Designing a nanobody against a BlaI/MecI/CopY family regulator

The surface this nanobody covers is mostly helical, with leucines and other nonpolar side chains lying among charged arginines and glutamates. It belongs to a bacterial transcriptional regulator of the BlaI/MecI/CopY family. All structures here are models, and every verdict on binding is a prediction drawn from a modeled interface, not a measurement.

Target sequence: MNTKSSTHPELTETELEVMKTLWSQGESSAREAHERLAHRLGWAYTTSRTTLDRMVDKGLVERRSSHGLYLYDAAVSRPVGLAGLVQRLAGRVLEVEASRVVSLFTEGLELSAEEVAELEALIEESEP

Starting nanobody: EVQLVESGGGLVQAGGSLRLSCVASGITYPSLLMAWYRQPPGNERDWVATILGGATDYADSVKGRFTVSRDNAKNTLYLQMNSLEPEDTATYYCWDVFYEIWGQGTLVTVSS

Modelled complex:
């Protein structure tokens, strides 16, 4: 993360789709992730693998070797991955209170109560 | 290349209704997060409504009168505007939050 204006990652839309795949199905081979990503995004296998590896370089995804295959997992939780988007929307795009944006994300992405609490805590930590 | 084209604007009398459309092209899947803004003549662009998945939120000034919805099969975002007032006169824009792109705008004029 090269920007110091936020303590949280700011996912692009395609990065969010990759993270949603890993959050939903857990640690996955590139093939397993690709099957969901191909269906949702229309990607070729090489695009899926290259994007996963790029997201490893960005610290969004962790990669480990197992029996000659790479396995990928989300390196950030849903609350951590969403916090930057919430702050960007609240402060820079919608110019509304962060709590209003959290409510939108809670309903729109079906966050659990535990995830909402963590997200709210992360946003309060970012405010002095 | 992602493009947004608004339509449906026009002249309407106070108390009337109008439905705006925003067609998105150049995407391979429906955008998750989109918004409507408006720019009254001589003023700054104001937020109107946001849709994220199936959840919606509205500016207080339009809540209860405006409804945002979408048809994912057509990649189209809608804004249903009811009980229109002269202060709703503005150019209305749709905004794709992730791509950070605006449409060209569609003018709504509400006469008293």
């Amino acid at each position: 993360m090269n920007t110091k204006s936020s303590t949280h990652p700011e996912l692009t839309e395609t990065e969010l789709e990759v993270m949603k795949t890993l959050w939903s199905q857990g640690e996955s081979s590139a093939r397993e992730a690709h099957e969901r990503l191909a269906h949702r995004l229309g990607w070729a296998y090489t695009t899926s693998r290259t994007t996963l590896d790029r997201m490893v370089d960005k610290g969004l995804v962790e990669r480990r070797s197992s029996h000659g295959l790479y396995l990928y997992d989300a390196a950030v939780s849903r609350p951590v991955g969403l916090a930057g988007l919430v702050q960007r929307l609240a402060g820079r795009v919608l110019e509304v209170e962060a709590s209003r944006v959290v409510s939108l994300f809670t309903e729109g992405l079906e966050l659990s109560a535990e995830e909402v609490a963590e997200l709210e805590a992360l946003i309060e930590e970012s405010e002095p | 290349e992602v493009q947004l084209v608004e339509s449906g604007g026009g002249l309407v009398q106070a108390g009337g209704s109008l439905r705006l459309s925003c067609v998105a092209s150049g995407i391979t899947y429906p955008s998750l997060l989109m918004a409507w803004y408006r720019q009254p003549p001589g003023n700054e662009r104001d937020w109107v409504a946001t849709i994220l998945g199936g959840a919606t939120d509205y500016a207080d000034s339009v809540k209860g009168r405006f409804t945002v919805s979408r048809d994912n099969a057509k990649n189209t975002l809608y804004l249903q505007m009811n009980s229109l007032e002269p202060e709703d006169t503005a150019t209305y824009y749709c905004w794709d939050v992730f791509y950070e792109i605006w449409g060209q705008g569609t003018l709504v004029t509400v006469s008293s």

Residues are numbered sequentially along each chain, not by an antibody scheme. The nanobody's binding loops are CDR1, CDR2 and CDR3, and the framework supports them. Substitutions are always in the nanobody, and each design is made from and compared with the incumbent, the best design so far.

1. What happens with L32F in CDR1 and V97F in CDR3? Result: the design ranks higher and becomes the incumbent. Phe32 keeps the backbone hydrogen bond that Leu32 makes to target Glu13 and adds packing on target Leu16 and Leu109. Where Val97 rests only on target Leu89, Phe97 also reaches Leu85, Arg88 and Val93, with a backbone hydrogen bond to Arg88. The larger rings probably cover more nonpolar surface, though neither can take the credit alone.

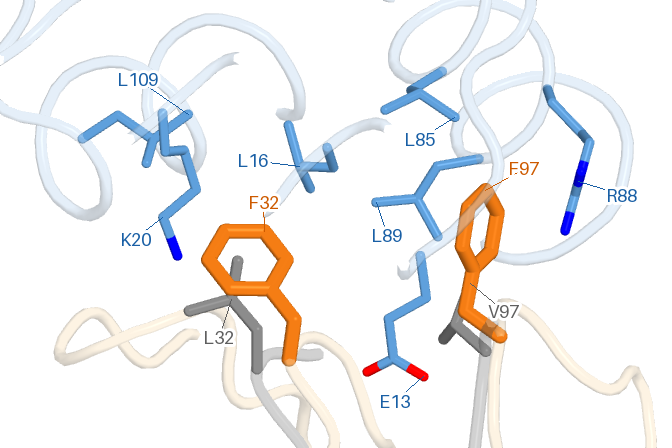
L32F and V97F beside target Glu13, Leu16, Leu85, Arg88, Leu89 and Leu109, with old side chains gray, new ones orange and target residues blue. Each close-up shows one of several predicted models, with close polar atoms joined by dashes; the text counts only contacts that most of the models share.

2. How does the nanobody fare with A55G in CDR2 and F98Y in CDR3? Result: the pair is predicted to weaken binding and is dropped. Ala55 packs on target Glu107, whereas glycine, lacking a side chain, only grazes that area. Tyr98 keeps the contacts of Phe98 with target Thr12, Glu13, Leu16 and Leu85. Either the missing methyl or the added hydroxyl could be responsible.

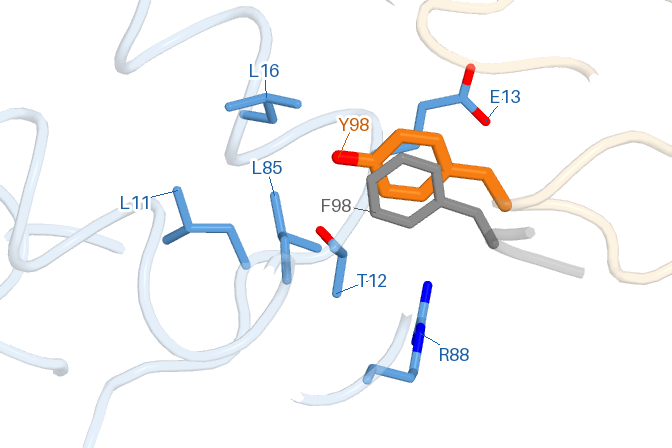
F98Y among target Thr12, Glu13, Leu16 and Leu85.

3. What does Y29F do in CDR1? Result: it is predicted to be tolerated, with no real gain, so the incumbent stays. Tyr29 skims target Arg40 and Leu41, while Phe29 settles against Glu13 and Leu41. An unfavorable approach of nanobody Lys63 to target Arg100 also disappears. Neither shift moves the ranking, and the hydroxyl seems dispensable.

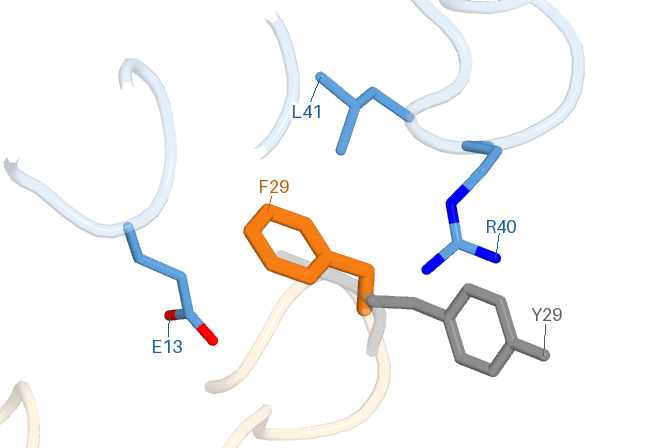
Y29F near target Glu13, Arg40 and Leu41.

4. What follows from T28K, also in CDR1? Result: the design ranks about level and is not kept. Neither threonine nor lysine holds a steady contact with the target, so the new positive charge apparently finds no partner.

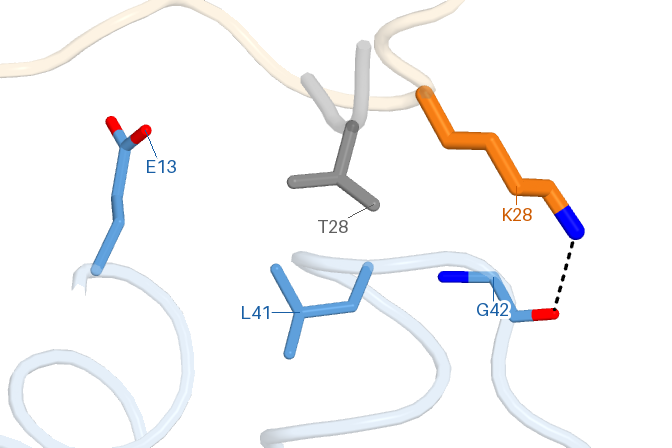
T28K with target Glu13, Leu41 and Gly42.

5. How do L52F in CDR2 and F98E in CDR3 work together? Result: they are predicted to be very damaging and are discarded. In the incumbent, Leu52 lies on target Leu104 and Phe105, and Phe98 on Thr12, Glu13, Leu16 and Leu85. The new design has no reliable placement on the target. Glu98 would bring a negative charge near Glu13 and the leucines, and Phe52 might crowd its site, but these remain inferences.

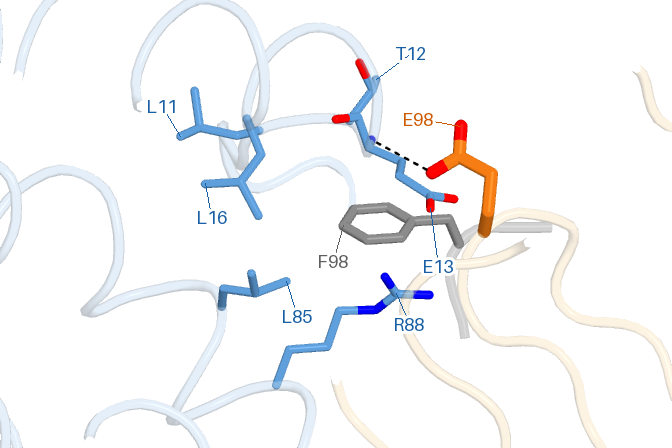
F98E with target Thr12, Glu13, Leu16 and Leu85.

6. What does F98Y do by itself? Result: the design ranks lower, and Phe98 stays. Of the phenylalanine's partners on the target, Tyr98 keeps Glu13 but loses Thr12, Leu16 and Leu85. Nanobody Phe32 gains packing on Glu13, while Phe97 loses its backbone hydrogen bond to target Arg88. A polar hydroxyl seems to fit this partly nonpolar site poorly, which may also account for design 2.

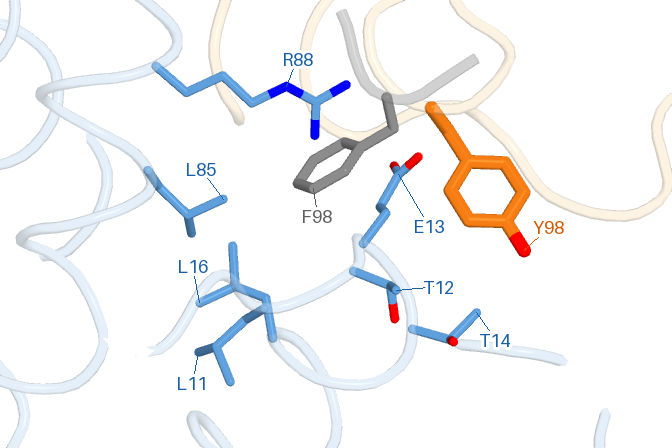
F98Y beside target Thr12, Glu13, Leu16, Leu85 and Arg88.

7. What is the effect of Y99P in CDR3? Result: it is predicted to be advantageous and joins the incumbent. Tyrosine and proline alike only brush target Glu13, so the direct contact explains little. Elsewhere, nanobody Phe32 gains packing on target Phe105, Leu52 on Leu109, and Trp95 on Leu89. Phe32 gives up its hydrogen bond to target Glu13, and Phe97 its contact with Val93. Proline restricts the backbone and may hold CDR3 in a shape that seats the other side chains better.

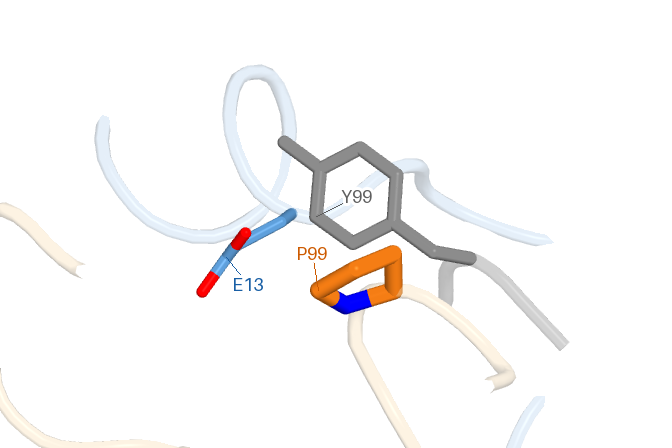
Y99P next to target Glu13.

8. What comes of D57Y in CDR2 with F98W in CDR3? Result: the design ranks far lower and is set aside. Asp57 forms a salt bridge, a pairing of opposite charges, with target Arg100, and Phe98 packs on target Thr12, Glu13 and Leu85. With both replaced, no trustworthy bound arrangement emerges. Tyrosine cannot supply the charge and tryptophan may be too bulky, but the two effects cannot be separated.

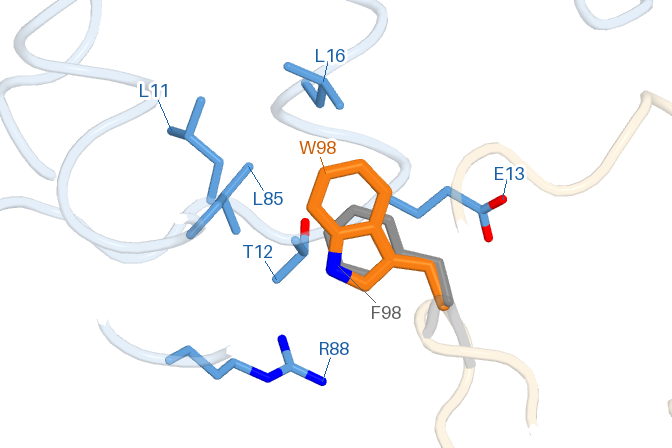
F98W, overlaid on the incumbent's pose, with target Thr12, Glu13, Leu16 and Leu85.

9. How does the design respond to F32L in CDR1 and F98T in CDR3? Result: the pair is predicted to weaken binding greatly, so both phenylalanines remain. Phe32 packs on target Leu16, Phe105 and Leu109, whereas Leu32 merely grazes Lys20 and Leu109. Thr98 touches target Glu13 and Glu17 but leaves Thr12 and Leu85, and nanobody Phe97 loses its hydrogen bond to Arg88. Shrinking both side chains probably leaves too much nonpolar surface uncovered.

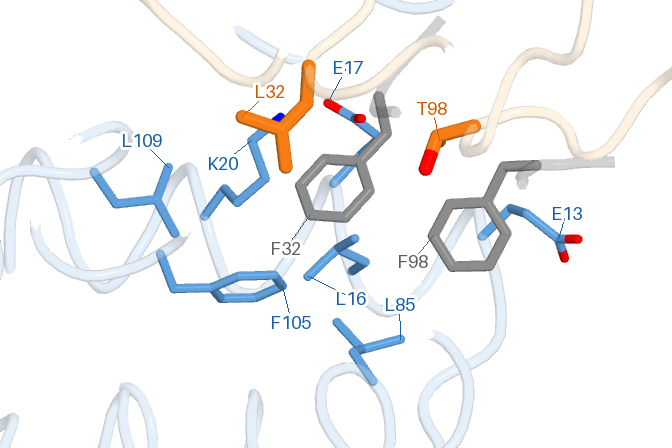
F32L and F98T with target Glu13, Leu16, Glu17, Leu85, Phe105 and Leu109.

10. What does T50E bring to CDR2? Result: it is predicted to be severely harmful and is rejected. Thr50 packs on target Leu104, while the glutamate design cannot be placed with confidence. The likely cause is a charge forced against leucine side chains, where it would shed water without finding a partner.

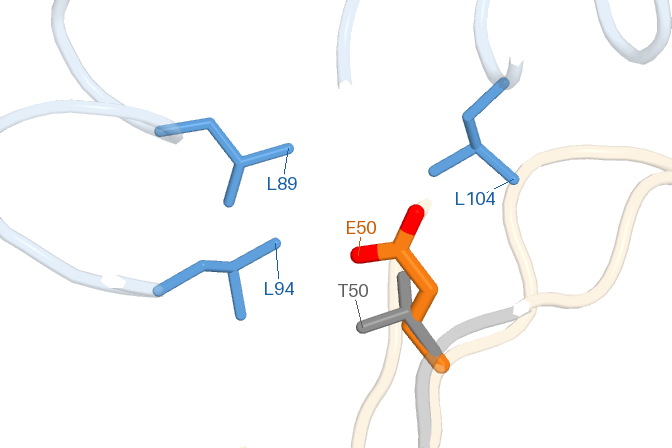
T50E, overlaid on the incumbent's pose, with target Leu89, Leu94 and Leu104.

11. How does F98M fare in CDR3? Result: it is predicted to be harmless but no better, and the incumbent stands. Met98 packs on target Thr12, Glu13 and Leu85, just as Phe98 does. A long, flexible, nonpolar side chain can apparently stand in for the ring.

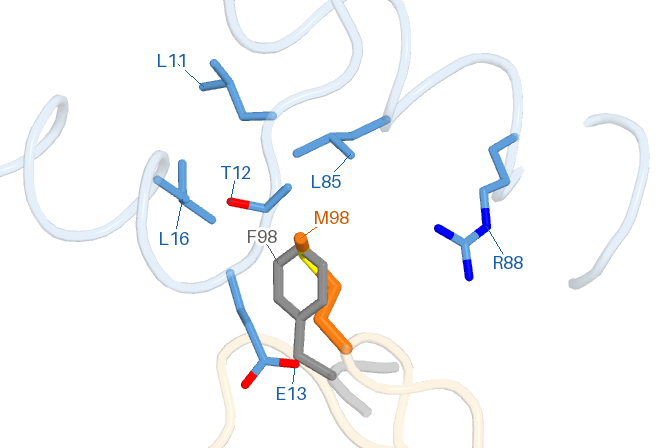
F98M among target Thr12, Glu13, Leu16 and Leu85.

12. What happens when L52R in CDR2 accompanies F97L in CDR3? Result: the design ranks much lower and is abandoned. Leu52 covers target Leu104, Phe105, Gly108 and Leu109, while Phe97 lies on Leu85, Arg88 and Leu89 and hydrogen-bonds through its backbone to Arg88. The altered nanobody finds no convincing position. A charged arginine seems ill suited to so nonpolar a patch, though the loss of the ring at 97 may contribute.

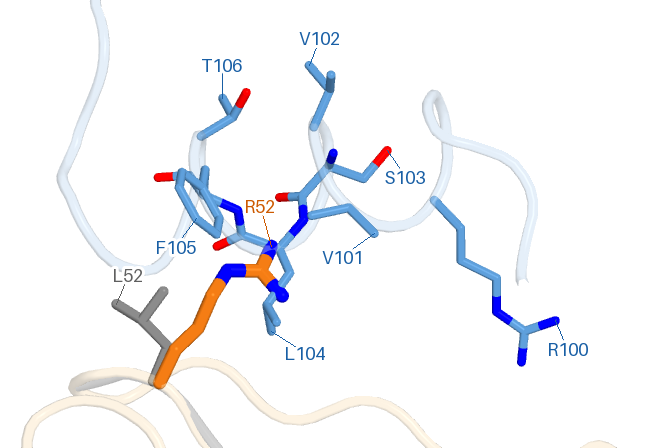
L52R, overlaid on the incumbent's pose, with target residues Arg100 through Thr106.

13. What do L52V in CDR2 and F98V in CDR3 do together? Result: they are predicted to be damaging and are not carried forward. Val52 keeps target Leu104, Phe105 and Leu109 but loses Gly108. Val98 keeps target Thr12 and Glu13 but falls short of Leu85. Nanobody Leu33 gains packing on target Phe105, evidently too little to compensate. Valine preserves the nonpolar character but probably lacks the reach at one or both positions.

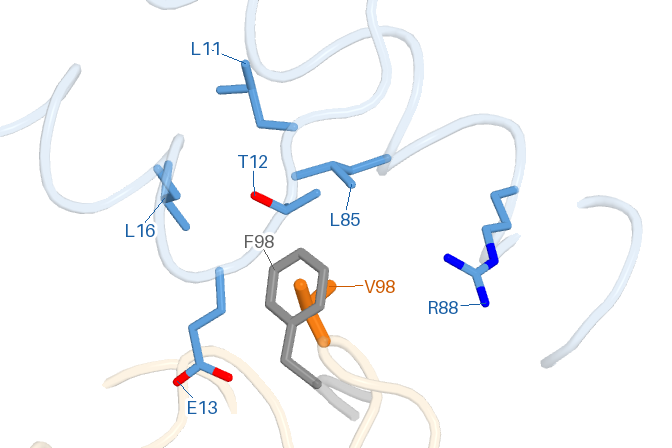
F98V with target Thr12, Glu13, Leu16 and Leu85.

14. What is the outcome of Y29W in CDR1 with E100S in CDR3? Result: the pair is predicted to be tolerated, leaving the incumbent unchanged. Tyr29 here packs on target Glu13 and Leu41, and nanobody Glu100 forms a salt bridge with target Arg88. Neither replacement keeps a steady contact. Those interactions may be worth little, or their loss may be offset as nanobody Lys63 moves away from the like charge of target Arg100.

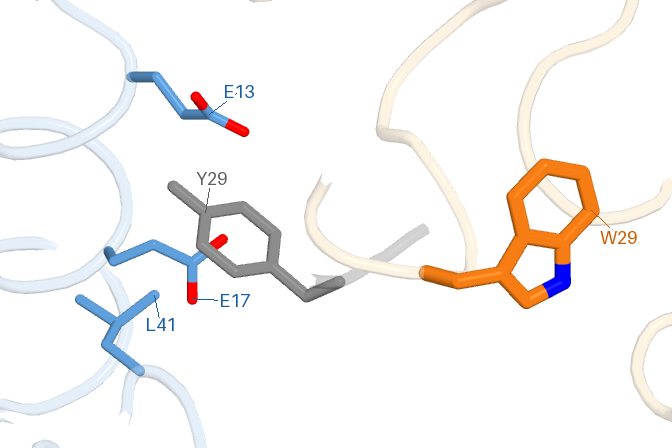
Y29W with target Glu13, Glu17 and Leu41.

15. What results from Y29F in CDR1 and T50I in CDR2? Result: the design is predicted to strengthen binding, and both substitutions enter the incumbent. Phe29 lets go of target Glu13 and Leu41, while Ile50 adds Leu89 and Leu94 to the threonine's contact with Leu104. Nanobody Trp47 gains a hydrogen bond to the backbone of target Leu94. In exchange, Tyr37 and Trp95 lose packing on target Val93 and Leu89 respectively, and Phe97 loses its hydrogen bond to Arg88. Since Y29F alone is neutral in design 3, albeit in an earlier incumbent, the gain probably comes from isoleucine filling a leucine-lined site.

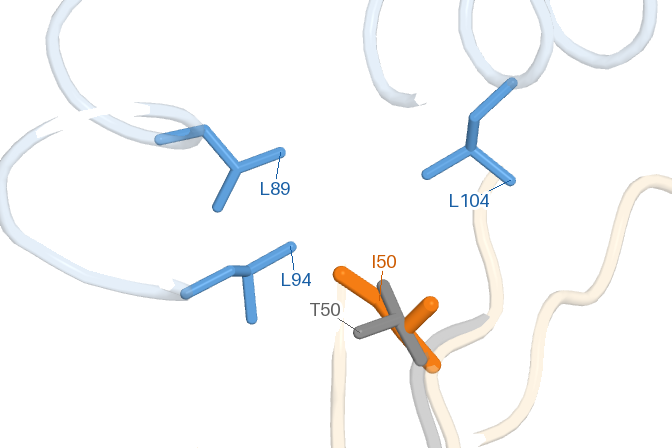
T50I among target Leu89, Leu94 and Leu104.

16. What does Y58V do in CDR2? Result: the ranking is essentially unchanged, and Tyr58 stays. Both residues hydrogen-bond to target Arg100 through their backbone, which probably explains why the side chain matters little. The bond from nanobody Trp47 to target Leu94 disappears without evident cost.

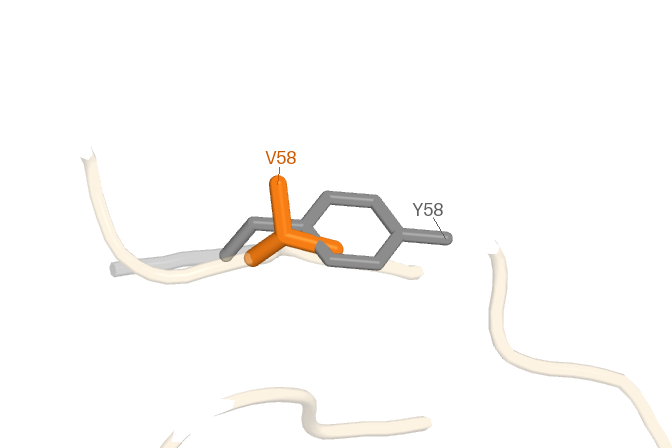
Y58V, with no target residue near enough to be drawn.

17. How does the nanobody take T28K in CDR1 with G53S in CDR2? Result: the pair is predicted to be harmless, without displacing the incumbent. Thr28 only skims target Arg40, and Lys28 again has no steady partner. Where Gly53 hardly meets target Gly108, Ser53 packs on it and hydrogen-bonds to its backbone. Nanobody Trp95 also regains target Leu89. Extra contacts do not always bring a predicted gain, perhaps because a new hydrogen bond merely replaces one to water.

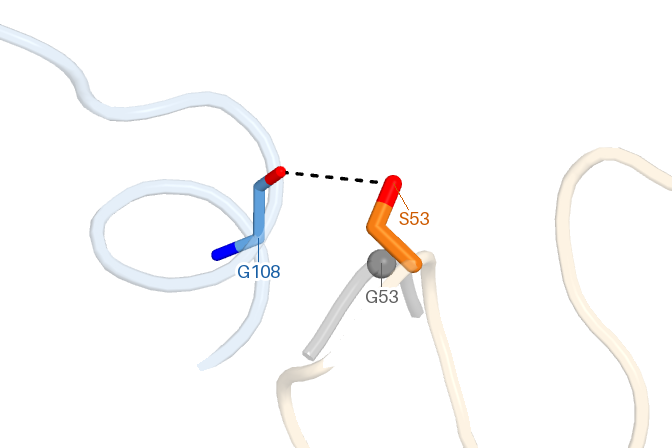
G53S beside target Gly108.

18. What is the effect of L33K in CDR1? Result: it is predicted to be highly damaging, and Leu33 is retained. The leucine packs on target Leu89, but with lysine the model yields no dependable complex. As with glutamate at position 50, burying a charge against nonpolar surface is the likely problem.

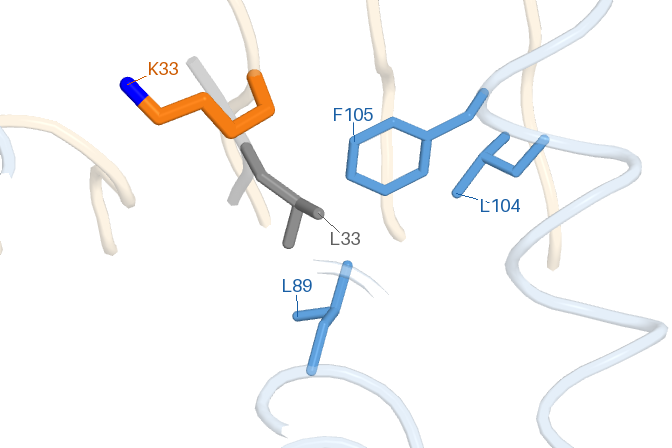
L33K with target Leu89, Leu104 and Phe105.

19. What comes of F97S in CDR3? Result: the design ranks lower and is not adopted. Phe97 spans target Leu85, Arg88 and Leu89, whereas Ser97 only brushes Glu13. Its neighbor Phe98 also loses target Thr12, and a new backbone hydrogen bond from nanobody Thr28 to target Arg40 does not make up the difference. Serine appears too small and polar to cover this helix face.

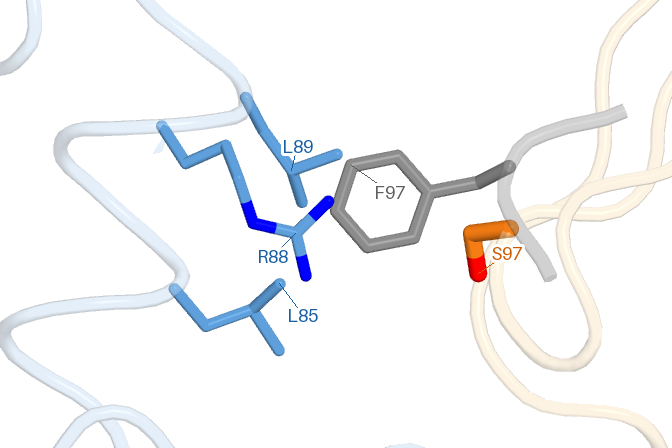
F97S with target Leu85, Arg88 and Leu89.

The best design overall is design 15, which carries Y29F, L32F, T50I, V97F and Y99P. It ranks far higher than the starting nanobody, and its predicted interface is moderately confident.

Final nanobody: EVQLVESGGGLVQAGGSLRLSCVASGITFPSFLMAWYRQPPGNERDWVAIILGGATDYADSVKGRFTVSRDNAKNTLYLQMNSLEPEDTATYYCWDFFPEIWGQGTLVTVSS

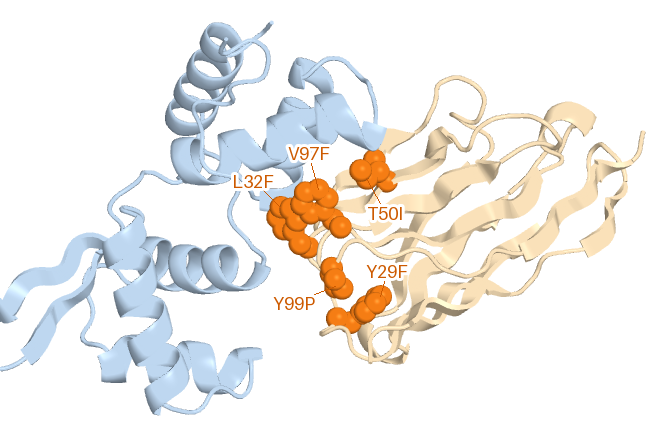
The whole final complex, with the target pale blue, the nanobody pale orange and the side chains that differ from the start as orange spheres.

The predictions favor a binder that covers this target's nonpolar surface with well-fitted hydrophobic side chains. Nanobody Phe32 lies on target Leu16, Leu85, Phe105 and Leu109, and Phe97 on Leu85, Arg88 and Leu89, so both positions appear to suit an aromatic ring. Aliphatic side chains serve between them: Leu33 on target Leu89, Ile50 on Leu89, Leu94 and Leu104, and Leu52 on Leu104, Phe105, Gly108 and Leu109. Position 98 does best with phenylalanine or methionine against target Thr12, Glu13 and Leu85, and proline is favored at 99, probably for loop shape.

Around this core, framework Tyr37 and Trp47 hydrogen-bond to the target backbone, and nanobody Asp57 and Asp60 pair with target Arg100, although no design isolates their value. Positions 28, 29, 53, 58 and 100 accept the substitutions tried with little net effect.

The predictions weigh most clearly against lysine at 33, glutamate at 50, serine at 97 and tyrosine at 98. Paired substitutions also argue, less directly, against charge or a marked change of size at 52 and 98, and against shrinking Phe32. The favored pattern keeps charges opposite the target's arginines and away from its leucines.